A glycine, with no side chain to cover its backbone, lies in a loop between a glutamine and a histidine on the surface of a TIGR00266 family protein from Gammaproteobacteria. It belongs to a largely polar site of strands and loops, approached here by a 121-residue nanobody. The structures and effects described are all computational, with predictions standing in for assays.

Target: MAATFTLIGTIEPFLHCNLKQGDRVHCESNAMVMMESNLELKGQMRGGFMQSMLRRFATGESIFQQQIEAVRGEGDCLLAPTLDGDLQVLEIGANQYMLSDGAFVACHDTVEIRANVQSNIGGALFGSTGGFVIMQTQGHGQVVVSGFGSLFEIEVTPDKDVTIDNGHVVCWDSRLNYSASLATGQRQGFLGNIVNSMTSGEGVVLRFSGQGKVVLCSRNRNTYQGWIQSLLGSNSGGRDSGRSLGDFL

Starting nanobody: QVQLVESGGGLVQAGGSLRLSCAASGFTLSDGAAHWYRQAPGKEREWVAAIFLDSGRTHYADSVKGRFTISRDNAKNTVYLQMNSLKPEDTAVYYCNVNLNRKDGRTDDYWGQGTQVTVSA

Here is the predicted structure of the unmutated complex.
Amino acid sequence: MAATFTLIGTIEPFLHCNLKQGDRVHCESNAMVMMESNLELKGQMRGGFMQSMLRRFATGESIFQQQIEAVRGEGDCLLAPTLDGDLQVLEIGANQYMLSDGAFVACHDTVEIRANVQSNIGGALFGSTGGFVIMQTQGHGQVVVSGFGSLFEIEVTPDKDVTIDNGHVVCWDSRLNYSASLATGQRQGFLGNIVNSMTSGEGVVLRFSGQGKVVLCSRNRNTYQGWIQSLLGSNSGGRDSGRSLGDFL
Amino acid sequence: QVQLVESGGGLVQAGGSLRLSCAASGFTLSDGAAHWYRQAPGKEREWVAAIFLDSGRTHYADSVKGRFTISRDNAKNTVYLQMNSLKPEDTAVYYCNVNLNRKDGRTDDYWGQGTQVTVSA
């Protein structure tokens, strides 16, 4: 384990990485905020955040797209996630984690993270051919995850199962049993709107049982995106203006 | 039914070599990772080495790099740790750990009972 990870800042912290010569850190695309000249950023160059997020994974495929390497001596860098929120450092080794899509920020090069695509779950609950995508950790080292808003750990115990809105789950101990369902599963056919929301994962919950930790975030990215889109839709309905952006371009 | 059994520990003089074995039974070493950990008396268990079971890629703690080699033999369903140039500070109980990936994404976690390695000055 070569690189040193430190969270700096109290609200919406940076991930500070110190790399000795030859050290490598895997990171998500667009995480790099600053790096010293001894470091190089290597990996695939992709157009924008959305193109990286839309990449289709096969089960077992490594999720890593970029890395930072100290090629000319020791150096520092700062990384940050795209959304407002918090960071957490996970210890990988005796414990392994499942990460929700979008949670990964950075890890040591002694850690492998691979996609696990649950096509049967995805088709049944998310209405997509891409499946329910989760990320599995392997190996030993540290992984840094992010969530929208504040992060909170809970402990699942054999005596107490826990049900969590899918949009609030950051990561969980991979030894936990989990299952996905609709929050209002008894009433999904009666409330037709819920069936339509299956394609976005809206209204999906994860139930956890066994022994292990789950990390939550306080805000739901999908709900926030939906709220933003509803504001744009109500303003851009065309009844208030004879012009659009296209009129000027 | 399902178990990991370590063997190959013992007493050795500094500078010597040992080869540890970790034989799996009741499951196949095919998808996931195998690790060696060690614990000296009064200290926390520390990670020594890992091998990814599908790719064969290996990683080592800095304290053992260049001296220890982790490997696997799929036909024998066994993971090995070749320990060369042993030092007194390598004295510990060595544990084999296997994390197996299930199709649903969960990880099964298996530990052996440990094998003692003692390196005399």

Numbering is sequential along each chain and follows no antibody scheme. In the starting model, the nanobody's His35 and Phe52 meet that glycine, Gly139, while its third complementarity-determining region (CDR3) hydrogen-bonds to target residues including Gln96, Gln136 and Ser174.

The first mutant changes Ala33 to Val in CDR1, where alanine only grazes the target's Gln138 and Gly139. The substitution is predicted to favor binding and is carried forward. Valine rests against both residues, its two extra methyl groups probably filling space that alanine leaves empty.

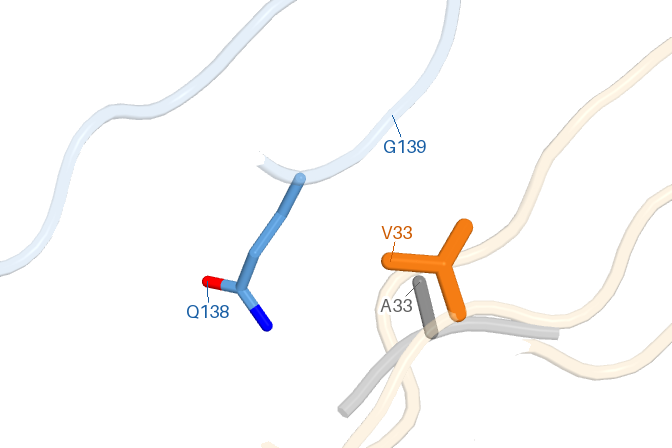
Ala33 to Val beside the target's Gln138 and Gly139, with the old side chain gray, the new one orange and target residues blue. Here and below, any dashes link polar atoms that lie close in one sampled model; some don't hold up in repeat predictions, and the text doesn't count them.

Asp104 to Asn alters a CDR3 residue whose backbone hydrogen-bonds to the target's Tyr178. Predicted binding holds steady against the best design so far, and aspartate stays. Asparagine makes the same backbone bond, which suggests that the charge matters little.

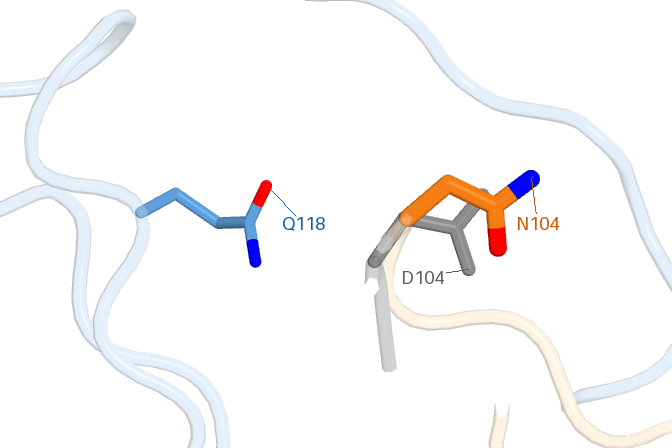
Asp104 to Asn, with the target's Gln118.

Thr107 to Tyr replaces a CDR3 residue that holds the target's Ser174 by two hydrogen bonds, one of them between backbones. Modelled binding is severely impaired, and threonine is kept. Tyrosine lies against the target's Gln96, Ser174 and Arg175, but both bonds disappear, as does the contact of the nanobody's Val33 with Gly139. The ring is probably too large to allow such a close backbone approach.

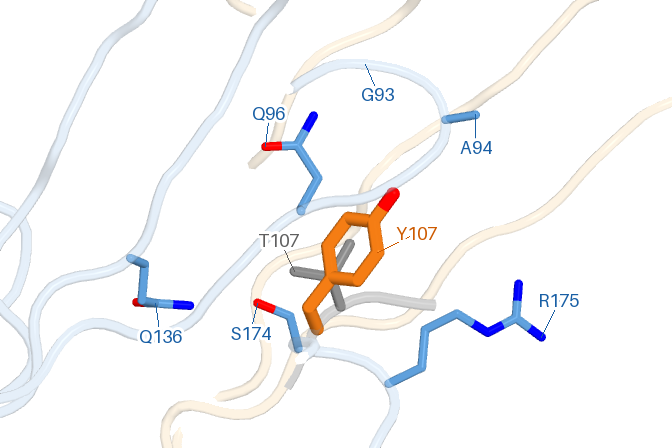
Thr107 to Tyr among the target's Gly93, Ala94, Gln96, Gln136, Ser174 and Arg175.

Asp104 to Gly removes the side chain from the residue whose backbone bonds to the target's Tyr178. This mutant is expected to bind about as tightly as the best design so far and is not adopted. Glycine keeps that bond and adds another from its backbone to the target's Gln118, so the position appears to work through its main chain.

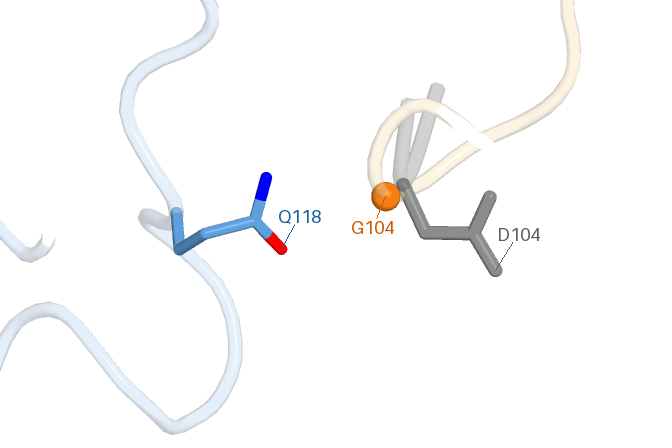
Asp104 to Gly, with the target's Gln118.

Phe52 to Asn, in CDR2, replaces a ring that covers the target's Glu112, Gln138 and Gly139. Predicted recognition is far poorer than in the best design so far, and phenylalanine stays. The mutant cannot be placed reliably on the target, so its contacts are unknown. A small amide presumably cannot supply the ring's broad nonpolar face.

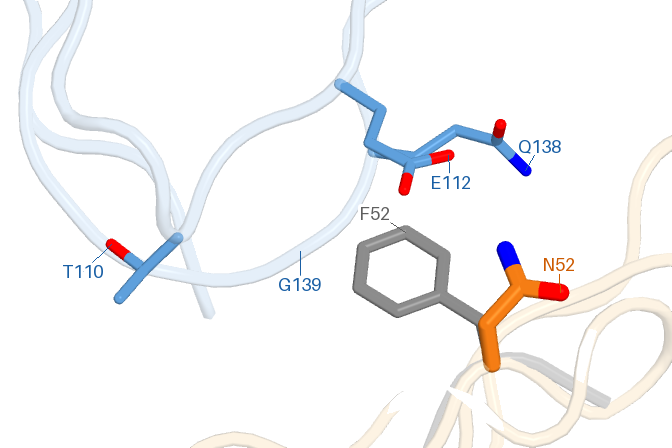
Phe52 to Asn, laid onto the earlier design's pose, with the target's Thr110, Glu112, Gln138 and Gly139.

The next mutant combines Asn99 to Gly with Arg106 to Asp. These CDR3 residues touch and hydrogen-bond to the target's Gln96 and Asn177, respectively. The pair is predicted to disfavor binding strongly and is discarded. No dependable bound structure emerges. Removing one side chain while shortening another and reversing its charge could deprive the loop of two supports, but their effects cannot be separated.

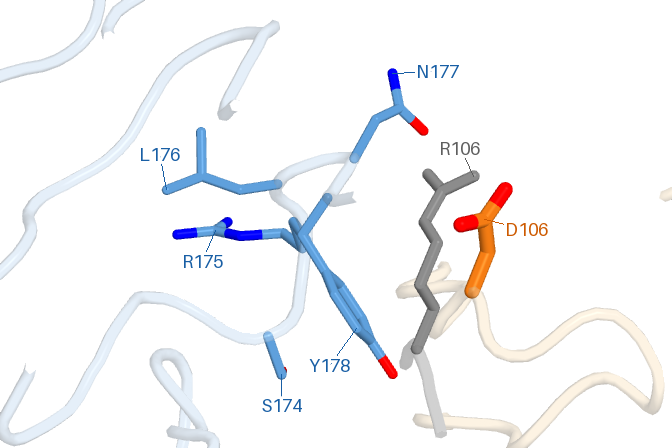
Arg106 to Asp, laid onto the earlier design's pose, with the target's Ser174, Arg175, Leu176, Asn177 and Tyr178.

Asn101 to Gln is paired with Asp104 to Asn. The nanobody's Asn101 hydrogen-bonds to the target's Gln136, and the Asp104 backbone to Tyr178. Computed binding deteriorates against the best design so far, and neither substitution is kept. Both bonds survive, and Gln101 also reaches the target's Gln138. Because Asp104 to Asn is neutral alone, suspicion falls on the longer glutamine, although the contacts reveal no defect.

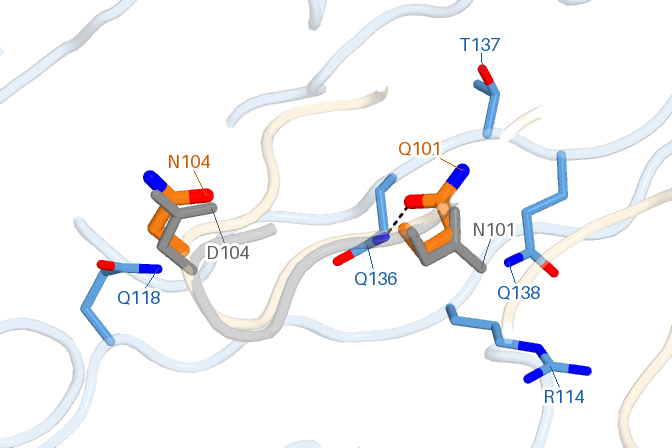
Asn101 to Gln and Asp104 to Asn, with the target's Arg114, Gln118, Gln136, Thr137 and Gln138.

Phe52 to Ser puts a small hydroxyl side chain where the ring meets the target's Glu112, Gln138 and Gly139. Predicted binding is greatly impaired, and the mutant is set aside. As with asparagine, its position on the target is uncertain, reinforcing the inference that this patch needs a large nonpolar cover.

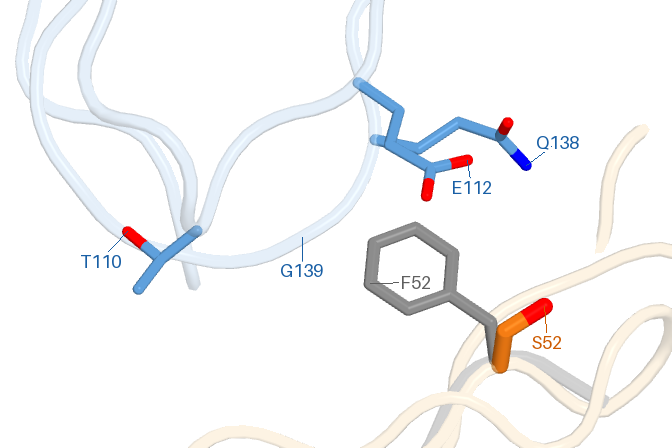
Phe52 to Ser, laid onto the earlier design's pose, with the target's Thr110, Glu112, Gln138 and Gly139.

His35 to Tyr enlarges a CDR1 ring that rests on the target's Gly139. The mutant is expected to bind less tightly than the best design so far, so histidine remains. Tyrosine still touches Gly139 and gains hydrogen bonds to its backbone and to the target's Gln96. However, the nanobody's Val33 leaves Gly139 and its Asn99 loses the bond to Gln96. The larger ring seems to make its contacts at its neighbors' expense.

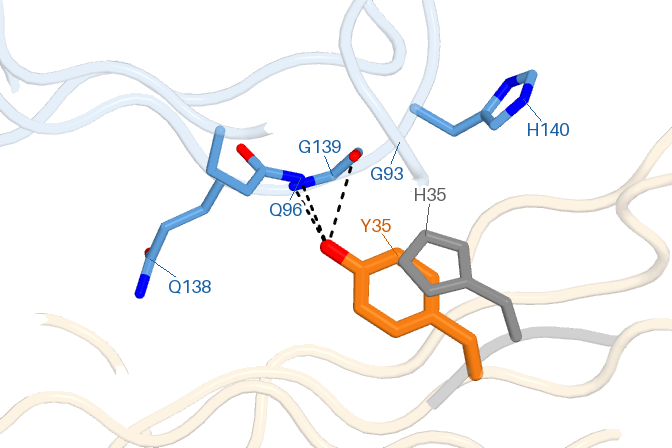
His35 to Tyr, with the target's Gly93, Gln96, Gln138, Gly139 and His140.

Arg102 to Thr changes a CDR3 residue with no persistent contact to the target. Predicted recognition improves over the best design so far, and threonine joins Val33. It makes no lasting contact either, and the backbone bond from the nanobody's Asp104 to Tyr178 drops out of this model. The contacts do not explain the gain, though a shorter, β-branched residue might influence the loop's shape.

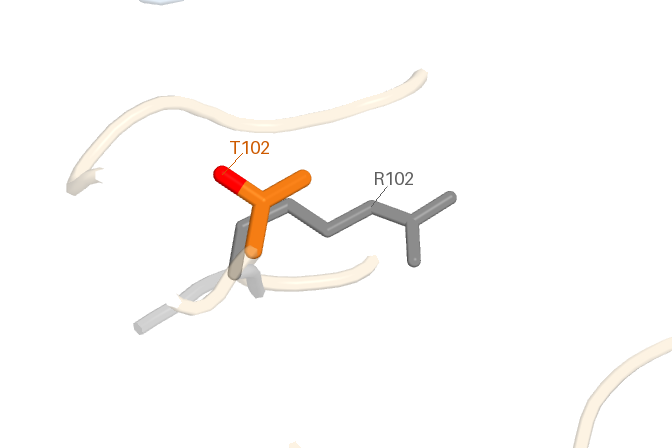
Arg102 to Thr, with no target residue close enough to be drawn.

Asp54 to Thr in CDR2 comes together with Asp109 to Ser in CDR3. The aspartates form salt bridges with the target's Arg114 and Arg175, respectively. The pair is predicted to favor binding, and both substitutions are carried forward. Thr54 makes no regular contact, and Ser109 only brushes the target's Ala94 and Arg175. Elsewhere in the nanobody, Asn99 trades its bond to Gln96 for one to the Gly93 backbone, Asn101 settles against Gln136, and the Arg106 backbone bonds to Gln136. Exposed salt bridges often contribute little, and releasing these may let CDR3 seat better, though neither substitution can be credited alone.

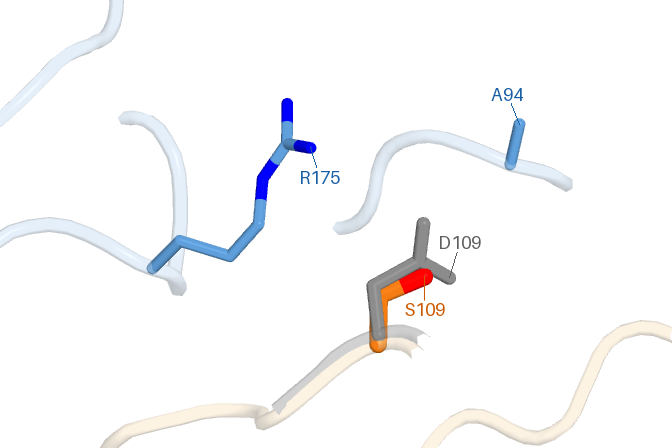
Asp109 to Ser, with the target's Ala94 and Arg175.

Asn99 to Glu replaces the residue now bonded to the backbone of the target's Gly93. Modelled binding deteriorates against the best design so far, and asparagine stays. Glutamate leans on the target's Gln96 instead, while the nanobody's Arg106 loses its bond to Asn177 and its Trp111 leaves Ala94. A likely cause is that a carboxylate, unlike an amide, cannot donate a hydrogen bond to a backbone carbonyl.

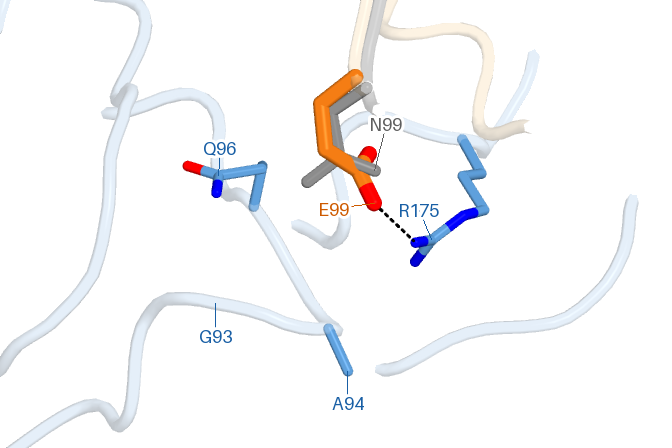
Asn99 to Glu, with the target's Gly93, Ala94, Gln96 and Arg175.

Gly105 to Ala adds a methyl group where CDR3 skims the target's Met98, Asn116, Gln118, Ser174 and Tyr178. Predicted binding is preserved, and the design keeps glycine. Alanine sits against Tyr178, but the nanobody's Thr107 loses a hydrogen bond to Gln136, and the two effects may cancel.

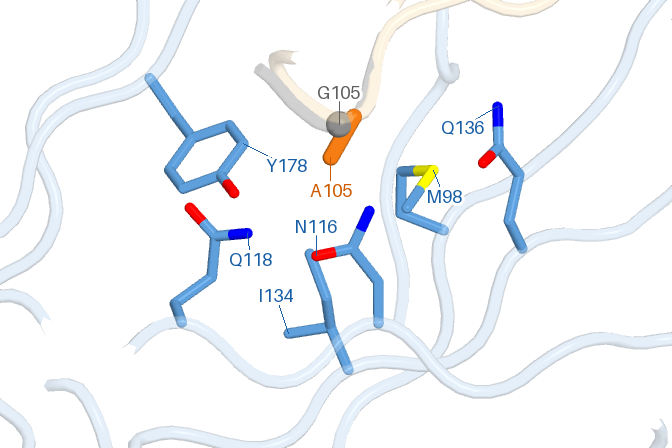
Gly105 to Ala among the target's Met98, Asn116, Gln118, Ile134, Gln136 and Tyr178.

Asn99 to Leu exchanges the amide that bonds to the target's Gly93 for a nonpolar group of similar shape. The mutant is expected to bind less tightly than the best design so far and is dropped. Leucine touches the target's Gln96 without bonding to Gly93, and the nanobody's Arg106 loses its backbone bond to Gln136. Since glutamate and leucine both fall short, the missing hydrogen-bond donor is a likelier explanation than charge alone.

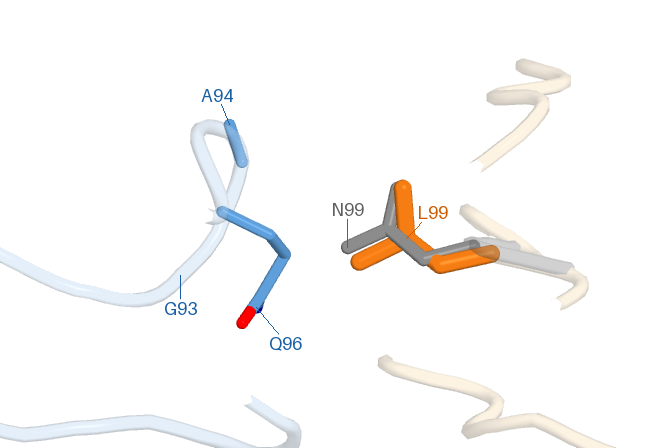
Asn99 to Leu, with the target's Gly93, Ala94 and Gln96.

Another mutant joins Thr54 to Asp with Asn99 to Glu. Thr54 has no regular partner, while Asn99 bonds to the target's Gly93. Predicted recognition is far poorer than in the best design so far, and both substitutions are rejected. Asp54 regains its salt bridge with the target's Arg114, and Glu99 touches and hydrogen-bonds to Gln96. Meanwhile the nanobody's Asp31 loses its own bridge to Arg114, Thr107 loosens against Ser174, and Trp111 leaves Ala94. The decline exceeds that of Glu99 alone, suggesting that Asp54 adds a cost here, perhaps by competing with Asp31.

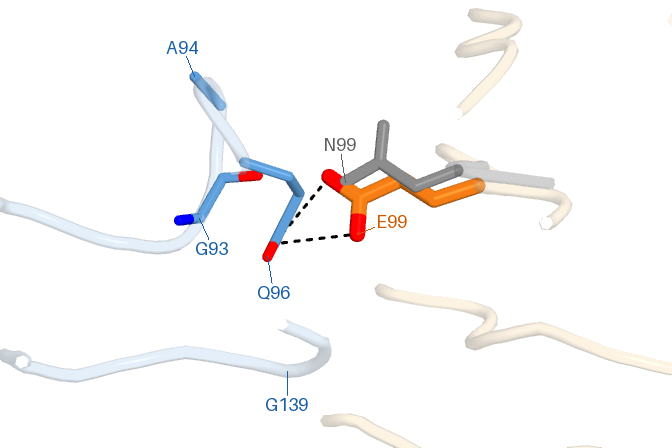
Asn99 to Glu, with the target's Gly93, Ala94, Gln96 and Gly139.

Phe52 to Met puts a flexible nonpolar chain in place of the ring over the target's Glu112, Gln138 and Gly139. The substitution is predicted to disfavor binding, though less than asparagine or serine did earlier, and is not kept. Methionine reaches all three residues, and the nanobody's Asn99 gains contact with Gln96. Yet its Val33 leaves Gly139, and Asn101 and Arg106 each lose a contact with Gln136. Nonpolar bulk apparently does part of the job, while a rigid, flat ring seats the binder better.

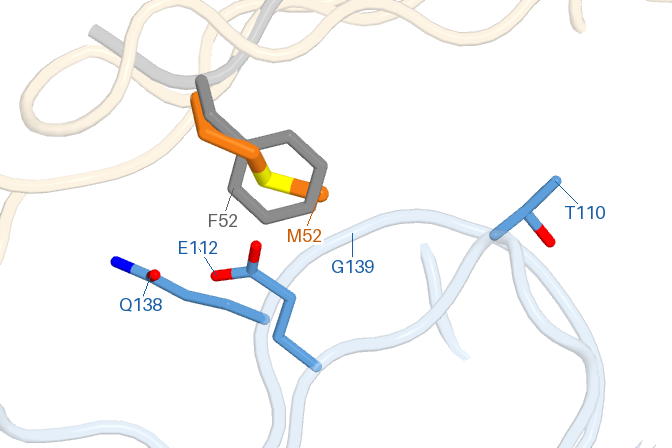
Phe52 to Met, with the target's Thr110, Glu112, Gln138 and Gly139.

Leu100 to Val shortens a CDR3 residue that has no sustained contact with the target. Computed binding holds steady against the best design so far, and leucine stays. Valine likewise finds no partner. The nanobody's Asn97 and Ser109 gain contacts with Ala94, and Asn99 with Gln96, while Asn101 and Arg106 loosen at Gln136 and Thr107 at Ser174. These shifts seem to balance.

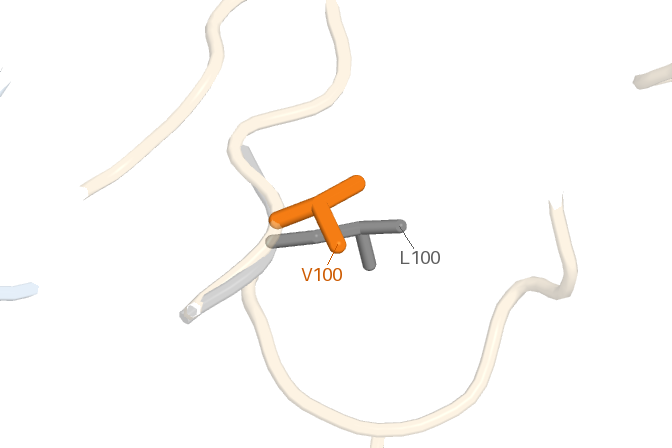
Leu100 to Val, with no target residue close enough to be drawn.

The best design overall carries Ala33 to Val, Asp54 to Thr, Arg102 to Thr and Asp109 to Ser. It is predicted to bind far better than the starting nanobody, and its interface is modelled with confidence.

Final nanobody: QVQLVESGGGLVQAGGSLRLSCAASGFTLSDGVAHWYRQAPGKEREWVAAIFLTSGRTHYADSVKGRFTISRDNAKNTVYLQMNSLKPEDTAVYYCNVNLNTKDGRTDSYWGQGTQVTVSA

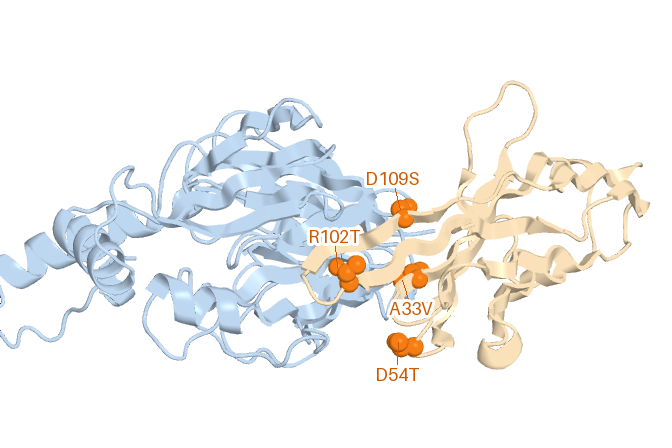
The whole final complex, with the target pale blue, the nanobody pale orange and the side chains that differ from the start as orange spheres.

The predictions favor a close-fitting cover over the target's Gln138 and Gly139, made by the nanobody's flat aromatic Phe52, branched Val33 and compact His35. Its framework extends this surface, with Trp47 at the target's His140 and Tyr37 and Trp111 at Ala94. In CDR3, they favor short polar side chains: Asn99 for the target's Gly93 backbone, Asn101 for Gln136, and Thr107 for Ser174 and Gln136. The nanobody's Arg106 reaches Asn177, though it is never varied alone. Threonine is preferred to arginine at binder position 102, while positions 100, 104 and 105 tolerate the modest changes tried.

The predictions argue against small polar residues at binder position 52, tyrosine at 35 or 107, and glutamate or leucine at 99. Nor does every target arginine need an acidic partner: the favored design pairs its Asp31 with Arg114 and leaves positions 54 and 109 uncharged. On this surface, a new contact appears to be worth little if it displaces the packing and hydrogen bonds around it.